# Antibody replacements against a DUF5659 protein

The target is a DUF5659 domain-containing protein from Ignavibacteriota: MYKTKDFYLTAVLVLQGYKIKEHINENNKSVFYFEDSEGLRALVQDYFYDKVRVSPHQFQTSIKTVKALMYN

The starting antibody Fv, numbered sequentially along each chain: VH: EVQLVQSGAEVKKPGSSVKVSCKASGGTFRNDEMNWVRQAPGQGLEWMGGIIPRFGTANYAQKFQGRVTITADESTSTAYMELSSLRSEDTAVYFCARATIDLDFALDIWGQGTMVTVSS VL: QSVLTQPPSASGTPGLRVTISCSGSSSNFEKLPINWYQHLPGTAPKLLIHSNNKRPSGVPDRFSGSKSGTSASLAISGLQSEDEADYYCAADDWINQVYVFGGGTKLTVL

This is the structural model for those sequences.
Amino acid sequence: MYKTKDFYLTAVLVLQGYKIKEHINENNKSVFYFEDSEGLRALVQDYFYDKVRVSPHQFQTSIKTVKALMYN
Amino acid sequence: EVQLVQSGAEVKKPGSSVKVSCKASGGTFRNDEMNWVRQAPGQGLEWMGGIIPRFGTANYAQKFQGRVTITADESTSTAYMELSSLRSEDTAVYFCARATIDLDFALDIWGQGTMVTVSS
Amino acid sequence: QSVLTQPPSASGTPGLRVTISCSGSSSNFEKLPINWYQHLPGTAPKLLIHSNNKRPSGVPDRFSGSKSGTSASLAISGLQSEDEADYYCAADDWINQVYVFGGGTKLTVL
Repeated sequence: MYKTKDFYLTAVLVLQGYKIKEHINENNKSVFYFEDSEGLRALVQDYFYDKVRVSPHQFQTSIKTVKALMYN
Repeated sequence: EVQLVQSGAEVKKPGSSVKVSCKASGGTFRNDEMNWVRQAPGQGLEWMGGIIPRFGTANYAQKFQGRVTITADESTSTAYMELSSLRSEDTAVYFCARATIDLDFALDIWGQGTMVTVSS
Repeated sequence: QSVLTQPPSASGTPGLRVTISCSGSSSNFEKLPINWYQHLPGTAPKLLIHSNNKRPSGVPDRFSGSKSGTSASLAISGLQSEDEADYYCAADDWINQVYVFGGGTKLTVL
């Protein structure tokens, strides 16, 4: 599994078609788990090197998806 | 209160394998990350790998990839670390340690340690 | 893979303050939470600081952590003889999905 607590990275992963396998929350701390893959790891590196480009509307939609999991 | 109790000390020959157990009492085990850390004589702490029991898959330090297998049994709340192809430099104290989301995956509860001695 | 570097030794005087440094080799060091452990040989390590600067329950407030740029520090005020131990910084490198320990610092109380 690939775990992250980075909300915006999670939104980028969702936008690019990666599925959240699990969301776990303890004391208002959320961690998102994905199936690990070379493609996912490459996107994570691109995110931290500021190489990802996204449609603003699609990014807004993915943000809402992740927020819905956090606050449900 | 969470406690981690490890299996007893072992003496092994080079080329054999060792499997150390770590039984948790208390906590949610299933969602906690169970980690294995060793310390060879005169050396520092060295992370070997970890597992979240609900997912059944482990992450390993690159140094141990291919020689270590970490597993968990939810029915007994027990994690296992098996190290194969033992060498004298694998002589160490092996600890299990728990991580939770609440503490940002810091290792907050540790087992007592298991001495593994590899000698001819 | 991340490397955490600590001085191999440090010393301090009872009643005074000592700091132990930890520096990262990764460009992503700022994003990694730094934890600190106290280790008396023959015992299990003890968590002192998690998330850079937070003390778990039961850790005295004379232990404090800080992090800035590529460096983190553990500070021990009101130094006591029982503080003589090995101290490790560590990181949950969630970017690479590994946990990393520094080399450790042996603290002597003089």

Every structure and binding effect here is a computer prediction, not a measurement.

## Mutant 1

What follows from VH Glu33 to Ile (CDR-H1), VH Asp102 to Glu (CDR-H3) and VL Ile95 to Gly (CDR-L3)? In the starting template, Glu33 salt-bridges target Lys3, Asp102 hydrogen-bonds to target Asn27 and Lys29, and Ile95 contacts target Tyr2 and Phe48.

Prediction: The combination is expected to hurt. The antibody sits differently, with Ile33 against target Pro56 and Gln60 and the other replacements making no lasting contact. Losing several anchors probably permits the shift.

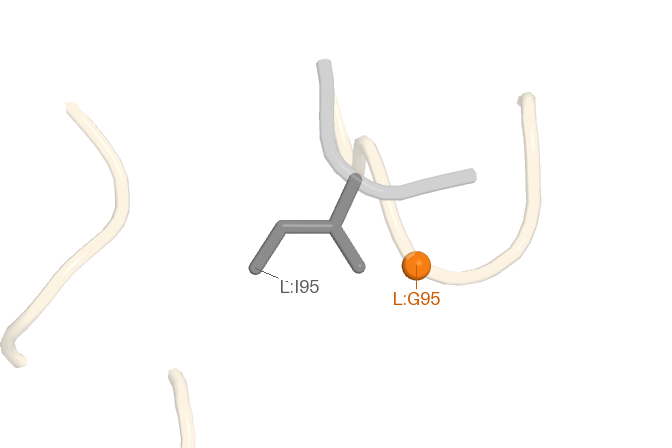
VL Ile95 to Gly, old binder overlaid on the new pose, with the old side chain gray, the replacement orange and no target residue (otherwise blue) close enough to draw. Only one of the repeated predictions is pictured each time, with dashes for its possible hydrogen bonds; the text goes by what most predictions agree on, which may be fewer bonds.

## Mutant 2

VH Ile101 (CDR-H3) rests on target Ile24, Glu26, Lys29 and Val31, and VH Phe105 (CDR-H3) on target Lys3 and Val31. VL Ser27 (CDR-L1) grazes target Tyr49. How do Ile101 to Lys, Phe105 to Glu and Ser27 to Gly fare?

Prediction: They are expected to hurt badly. Lys101 keeps only target Ile24 and Val31, Glu105 salt-bridges target Lys3, and Gly27 brushes target Phe48. The new ion pair may not repay the lost nonpolar packing.

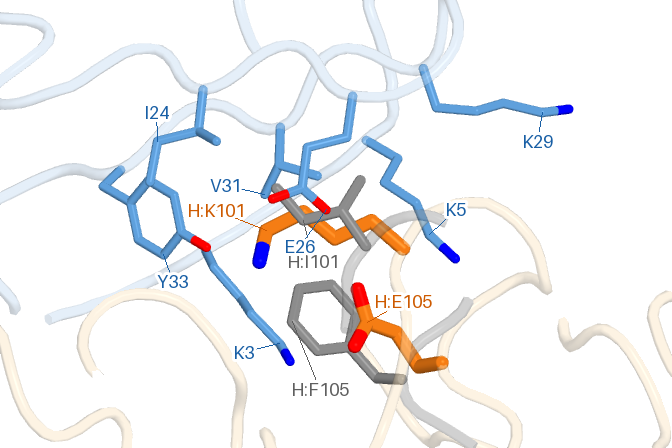
VH Ile101 to Lys and Phe105 to Glu, with target Lys3, Ile24 and Val31.

## Mutant 3

VH Phe55 (CDR-H2) lies against target Met1, Glu22 and Tyr33. What does Phe55 to Gly do?

Prediction: This replacement is expected to hurt. Glycine hardly reaches target Met1, and although VH Asn31 now meets target Ile24, the surface the ring covered is probably left exposed.

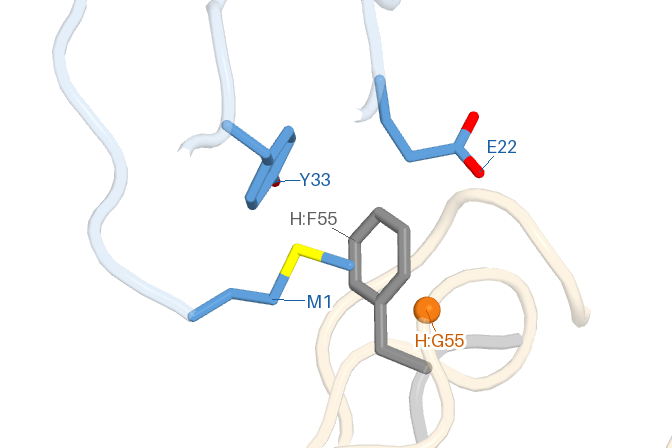
VH Phe55 to Gly, with target Met1, Glu22 and Tyr33.

## Mutant 4

VH Asn31 (CDR-H1) skims target Ile24. In CDR-L3, the VL Asn96 backbone bonds to target Arg41, while VL Gln97 contacts target Tyr2, Arg41 and Lys3, including its backbone. What about Asn31 to Leu, Asn96 to Arg and Gln97 to Asn?

Prediction: The mutant is expected to hurt binding. Leu31 packs against target Ile24 and Arg96 keeps the backbone bond. The shorter Asn97 trades target Lys3 and Arg41 for Met1 and Asp36, possibly loosening the loop.

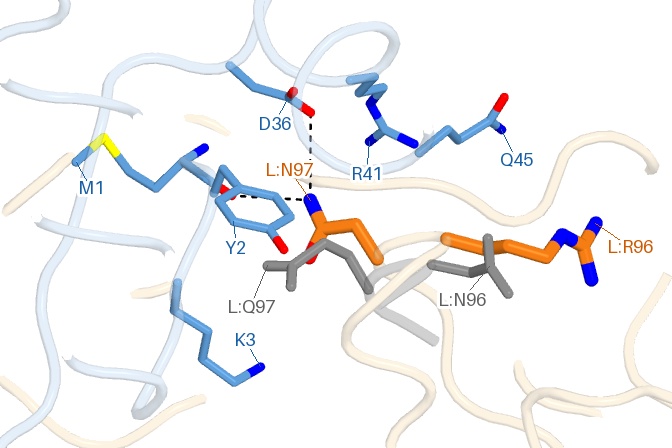
VL Gln97 to Asn and Asn96 to Arg, with target Met1, Lys3, Asp36 and Arg41.

## Mutant 5

VH Ile101 and Phe105 both touch target Val31, while VL Asn28 (CDR-L1) has no stable partner. What comes of Ile101 to Arg, Phe105 to Tyr and Asn28 to His?

Prediction: Little change is expected, and the template stays. Arg101 bonds to the target Ser30 backbone but nears positively charged target Lys5. Tyr105 keeps target Lys3, and His28 stays free. Gains and losses may cancel.

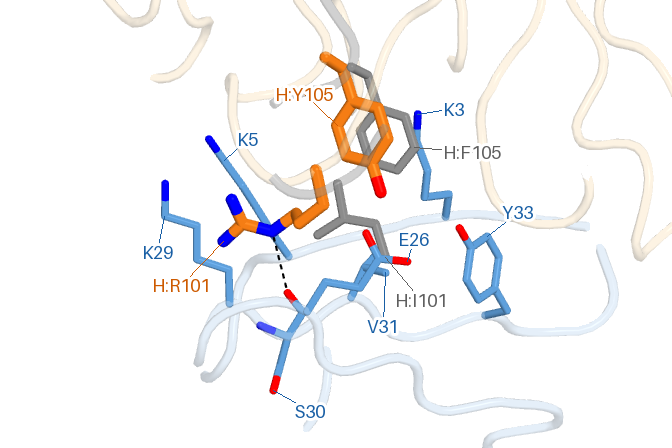
VH Ile101 to Arg and Phe105 to Tyr, with target Lys3, Lys5 and Ser30.

## Mutant 6

VH Arg54 (CDR-H2) salt-bridges target Glu22, which VH Phe55 also touches, and VH Asp102 holds target Asn27 and Lys29. How do Arg54 to Val, Phe55 to Trp and Asp102 to Glu compare?

Prediction: Together they are expected to hurt. Trp55 and Glu102 keep their predecessors' partners, but Val54 has none, so the missing salt bridge is the likeliest cause.

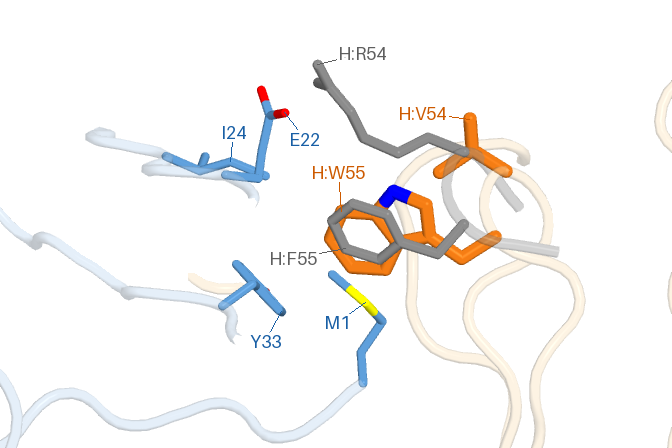
VH Phe55 to Trp and Arg54 to Val, with target Met1, Glu22 and Tyr33.

## Mutant 7

VH Asp102 bonds to target Asn27, while VH Phe105 and VL Gln97 both touch target Lys3. What happens with Asp102 to Ile, Phe105 to Tyr and Gln97 to Glu?

Prediction: This set is expected to hurt severely. No reliable binding arrangement emerges, so contacts cannot explain the result.

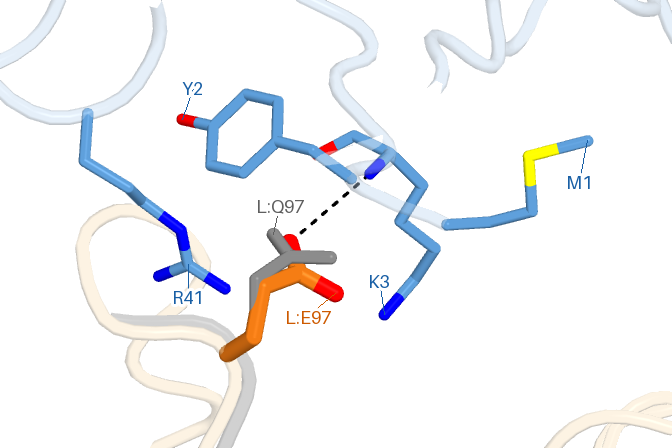
VL Gln97 to Glu, with target Tyr2, Lys3 and Arg41.

## Mutant 8

VL Trp94 (CDR-L3) covers target Thr4, Asp6 and Phe48, and its backbone bonds to target Tyr2. What is the effect of Trp94 to Met?

Prediction: Methionine is expected to hurt. Its backbone bond survives, but the packing goes, as does VL Ile95's bond to target Tyr2. A flexible chain seems a poor substitute for the broad indole ring.

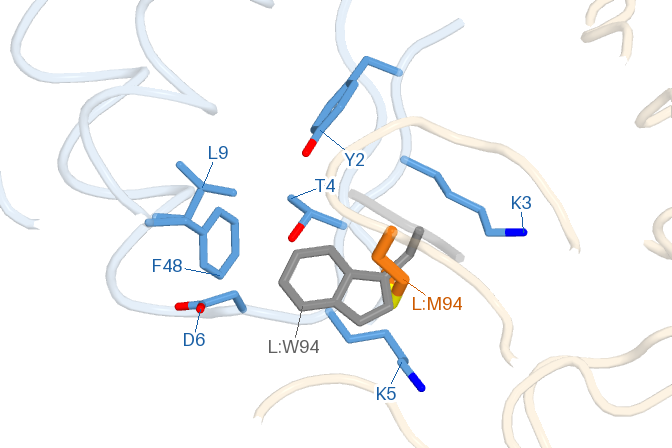
VL Trp94 to Met, with target Tyr2, Thr4, Asp6 and Phe48.

## Mutant 9

VL Ile95 leans on target Phe48 and makes a backbone bond to target Tyr2. What does Ile95 to Val change?

Prediction: It is expected to hurt, though with some doubt. Valine keeps both partners, but VL Trp94 leaves target Thr4 and Asp6, so the smaller side chain may subtly reseat the loop.

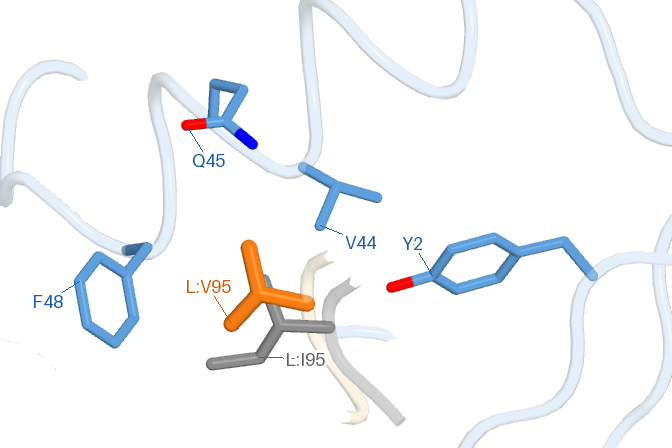
VL Ile95 to Val, with target Tyr2 and Phe48.

## Mutant 10

VL Asp92 (CDR-L3) salt-bridges target Lys3. How does Asp92 to Tyr fare?

Prediction: Tyrosine is expected to help, and this mutant becomes the template. Tyr92 both hydrogen-bonds to target Lys3 and packs against it, while VL Trp94 gains target Lys3, Lys5 and Val31. Some packing elsewhere is lost. VH Glu33 already pairs with the lysine's charge, so covering its hydrocarbon stem may be worth more than another acid.

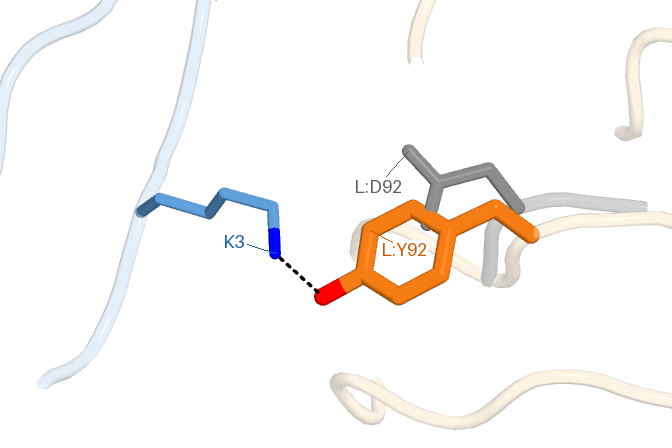
VL Asp92 to Tyr, with target Lys3.

## Mutant 11

VH Arg54 now touches target Ile24 as well as Glu22, VH Ile101 has a backbone bond to target Glu26, and VL Lys31 (CDR-L1) grazes target Phe48. What follows from Arg54 to Tyr, Ile101 to Leu and Lys31 to Ser?

Prediction: These replacements are expected to hurt. Tyr54 touches target Glu22 without pairing charges, Leu101 packs similarly but lacks the backbone bond, and Ser31 is unengaged. The lost salt bridge is again a suspect.

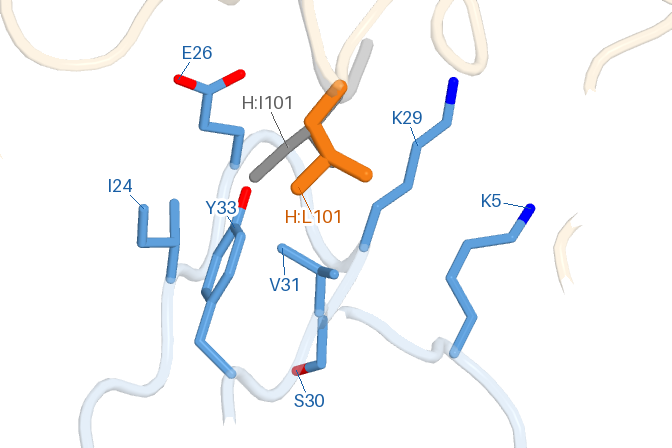
VH Ile101 to Leu, with target Ile24, Glu26, Lys29 and Val31.

## Mutant 12

VL Trp94 now spans target Lys3, Thr4, Lys5 and Val31, besides bonding to target Tyr2. What does Trp94 to Tyr do?

Prediction: The change is expected to hurt greatly. The complex cannot be modelled convincingly, leaving no contacts to compare. Tryptophan's size and shape may matter beyond being aromatic.

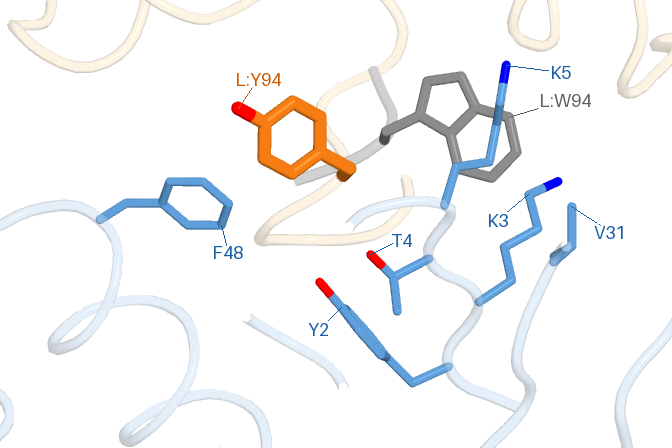
VL Trp94 to Tyr, with target Lys3, Thr4, Lys5 and Val31.

## Mutant 13

VH Thr100 (CDR-H3) only brushes target Glu26. What comes of Thr100 to Val?

Prediction: Swapping this hydroxyl for a methyl is expected to hurt badly. Val100 makes no lasting contact, and VL Tyr92 loses its hydrogen bond to target Lys3. Local contacts do not explain so large an effect, but the hydroxyl may support the loop's shape.

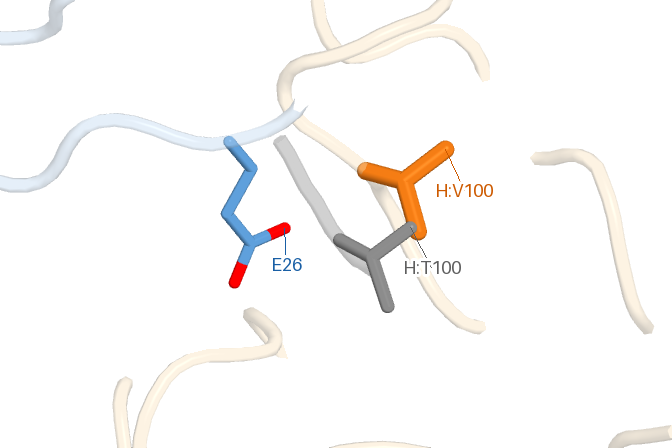
VH Thr100 to Val, with target Glu26.

## Mutant 14

In CDR-H3, VH Ile101 covers target Ile24 and Val31, Asp102 bonds to target Glu26, Asn27 and Lys29, and Asp104 salt-bridges target Lys5. How do Ile101 to Gln, Asp102 to His and Asp104 to Glu fare?

Prediction: The trio is expected to help and joins Tyr92 in the template. Gln101 keeps much of the packing and bonds to the backbone of target Ile24 and Lys29. His102 retains only a backbone bond to target Glu26, but the longer Glu104 pairs with both target Lys5 and Lys29. These added polar links plausibly explain the gain, though no replacement is tested alone.

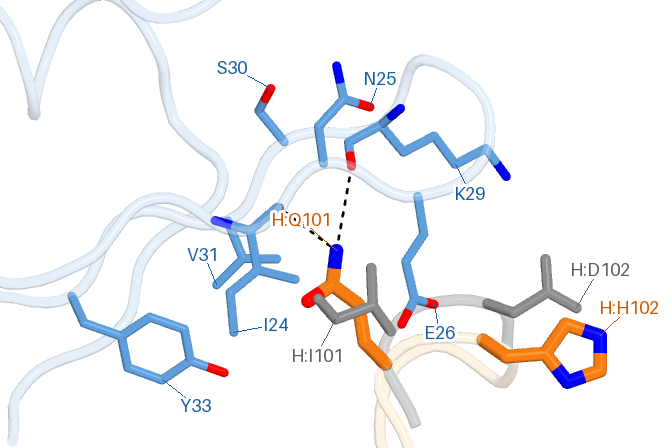
VH Ile101 to Gln and Asp102 to His, with target Ile24, Glu26 and Lys29.

## Mutant 15

VH Arg54 and Phe55 meet target Glu22, and VL Tyr92 holds target Lys3. What about Arg54 to Lys, Phe55 to Met and Tyr92 to Asp?

Prediction: This mutant is expected to hurt considerably. Lys54 and Met55 preserve the old contacts, but Asp92 finds no partner, and VL Trp94 leaves target Lys3, Lys5 and Val31. That mirrors mutant 10 and points toward the loss of Tyr92.

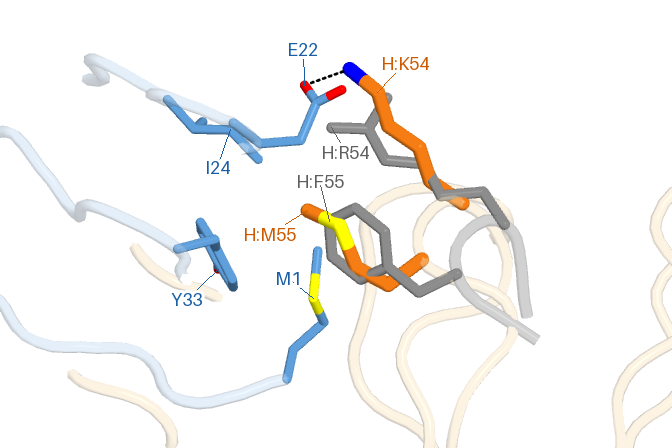
VH Phe55 to Met and Arg54 to Lys, with target Met1, Glu22 and Tyr33.

## Mutant 16

VH Glu104 pairs with target Lys5 and Lys29, while VH Phe105 and VL Tyr92 lie against target Lys3. What results from Glu104 to Trp, Phe105 to Tyr and Tyr92 to Phe?

Prediction: The combination is expected to hurt sharply. Trp104 covers target Thr4, Lys5 and Val31, and Tyr105 bonds to target Tyr33. These gains apparently cannot offset losing Glu104's salt bridges and Tyr92's hydrogen bond.

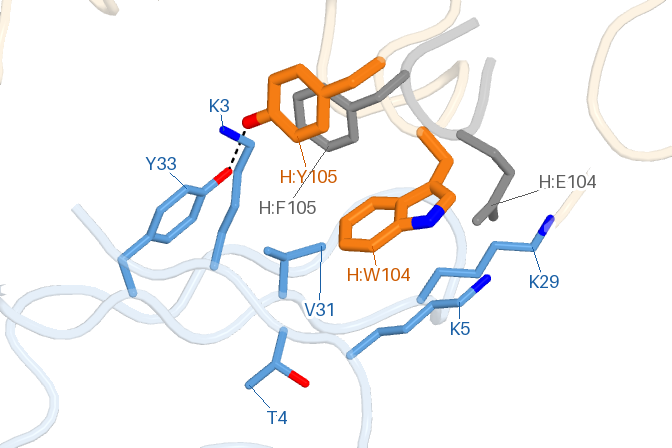
VH Glu104 to Trp and Phe105 to Tyr, with target Lys5, Lys29 and Tyr33.

## What this target wants

The best design is mutant 14, with VL Tyr92 and VH Gln101, His102 and Glu104, predicted to bind far better than the start: VH: EVQLVQSGAEVKKPGSSVKVSCKASGGTFRNDEMNWVRQAPGQGLEWMGGIIPRFGTANYAQKFQGRVTITADESTSTAYMELSSLRSEDTAVYFCARATQHLEFALDIWGQGTMVTVSS VL: QSVLTQPPSASGTPGLRVTISCSGSSSNFEKLPINWYQHLPGTAPKLLIHSNNKRPSGVPDRFSGSKSGTSASLAISGLQSEDEADYYCAAYDWINQVYVFGGGTKLTVL

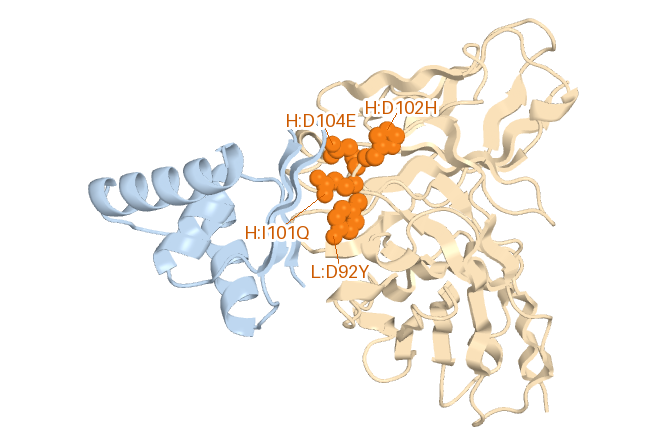
The final complex, target pale blue and antibody pale orange, with changed side chains as orange spheres.

The predictions favor surrounding target Lys3 with an acid at VH 33, rings at VH 105 and VL 92 (tyrosine), and tryptophan at VL 94. VL Ile95 supplies nonpolar bulk against target Phe48, and VL Gln97 reaches the target Lys3 backbone.

Along target Glu22 to Tyr33, they favor a positive charge at VH 54 and a large hydrophobic side chain at VH 55. They also favor, as a set, glutamine at VH 101 for packing and backbone bonds, histidine at VH 102, and glutamate at VH 104 between target Lys5 and Lys29.

They argue against shrinking VH Phe55, VL Trp94 or probably VL Ile95, and against valine at VH 100. Removing the charges at VH 33, 54 or 104 also looks unfavorable, though that evidence comes only from combined replacements.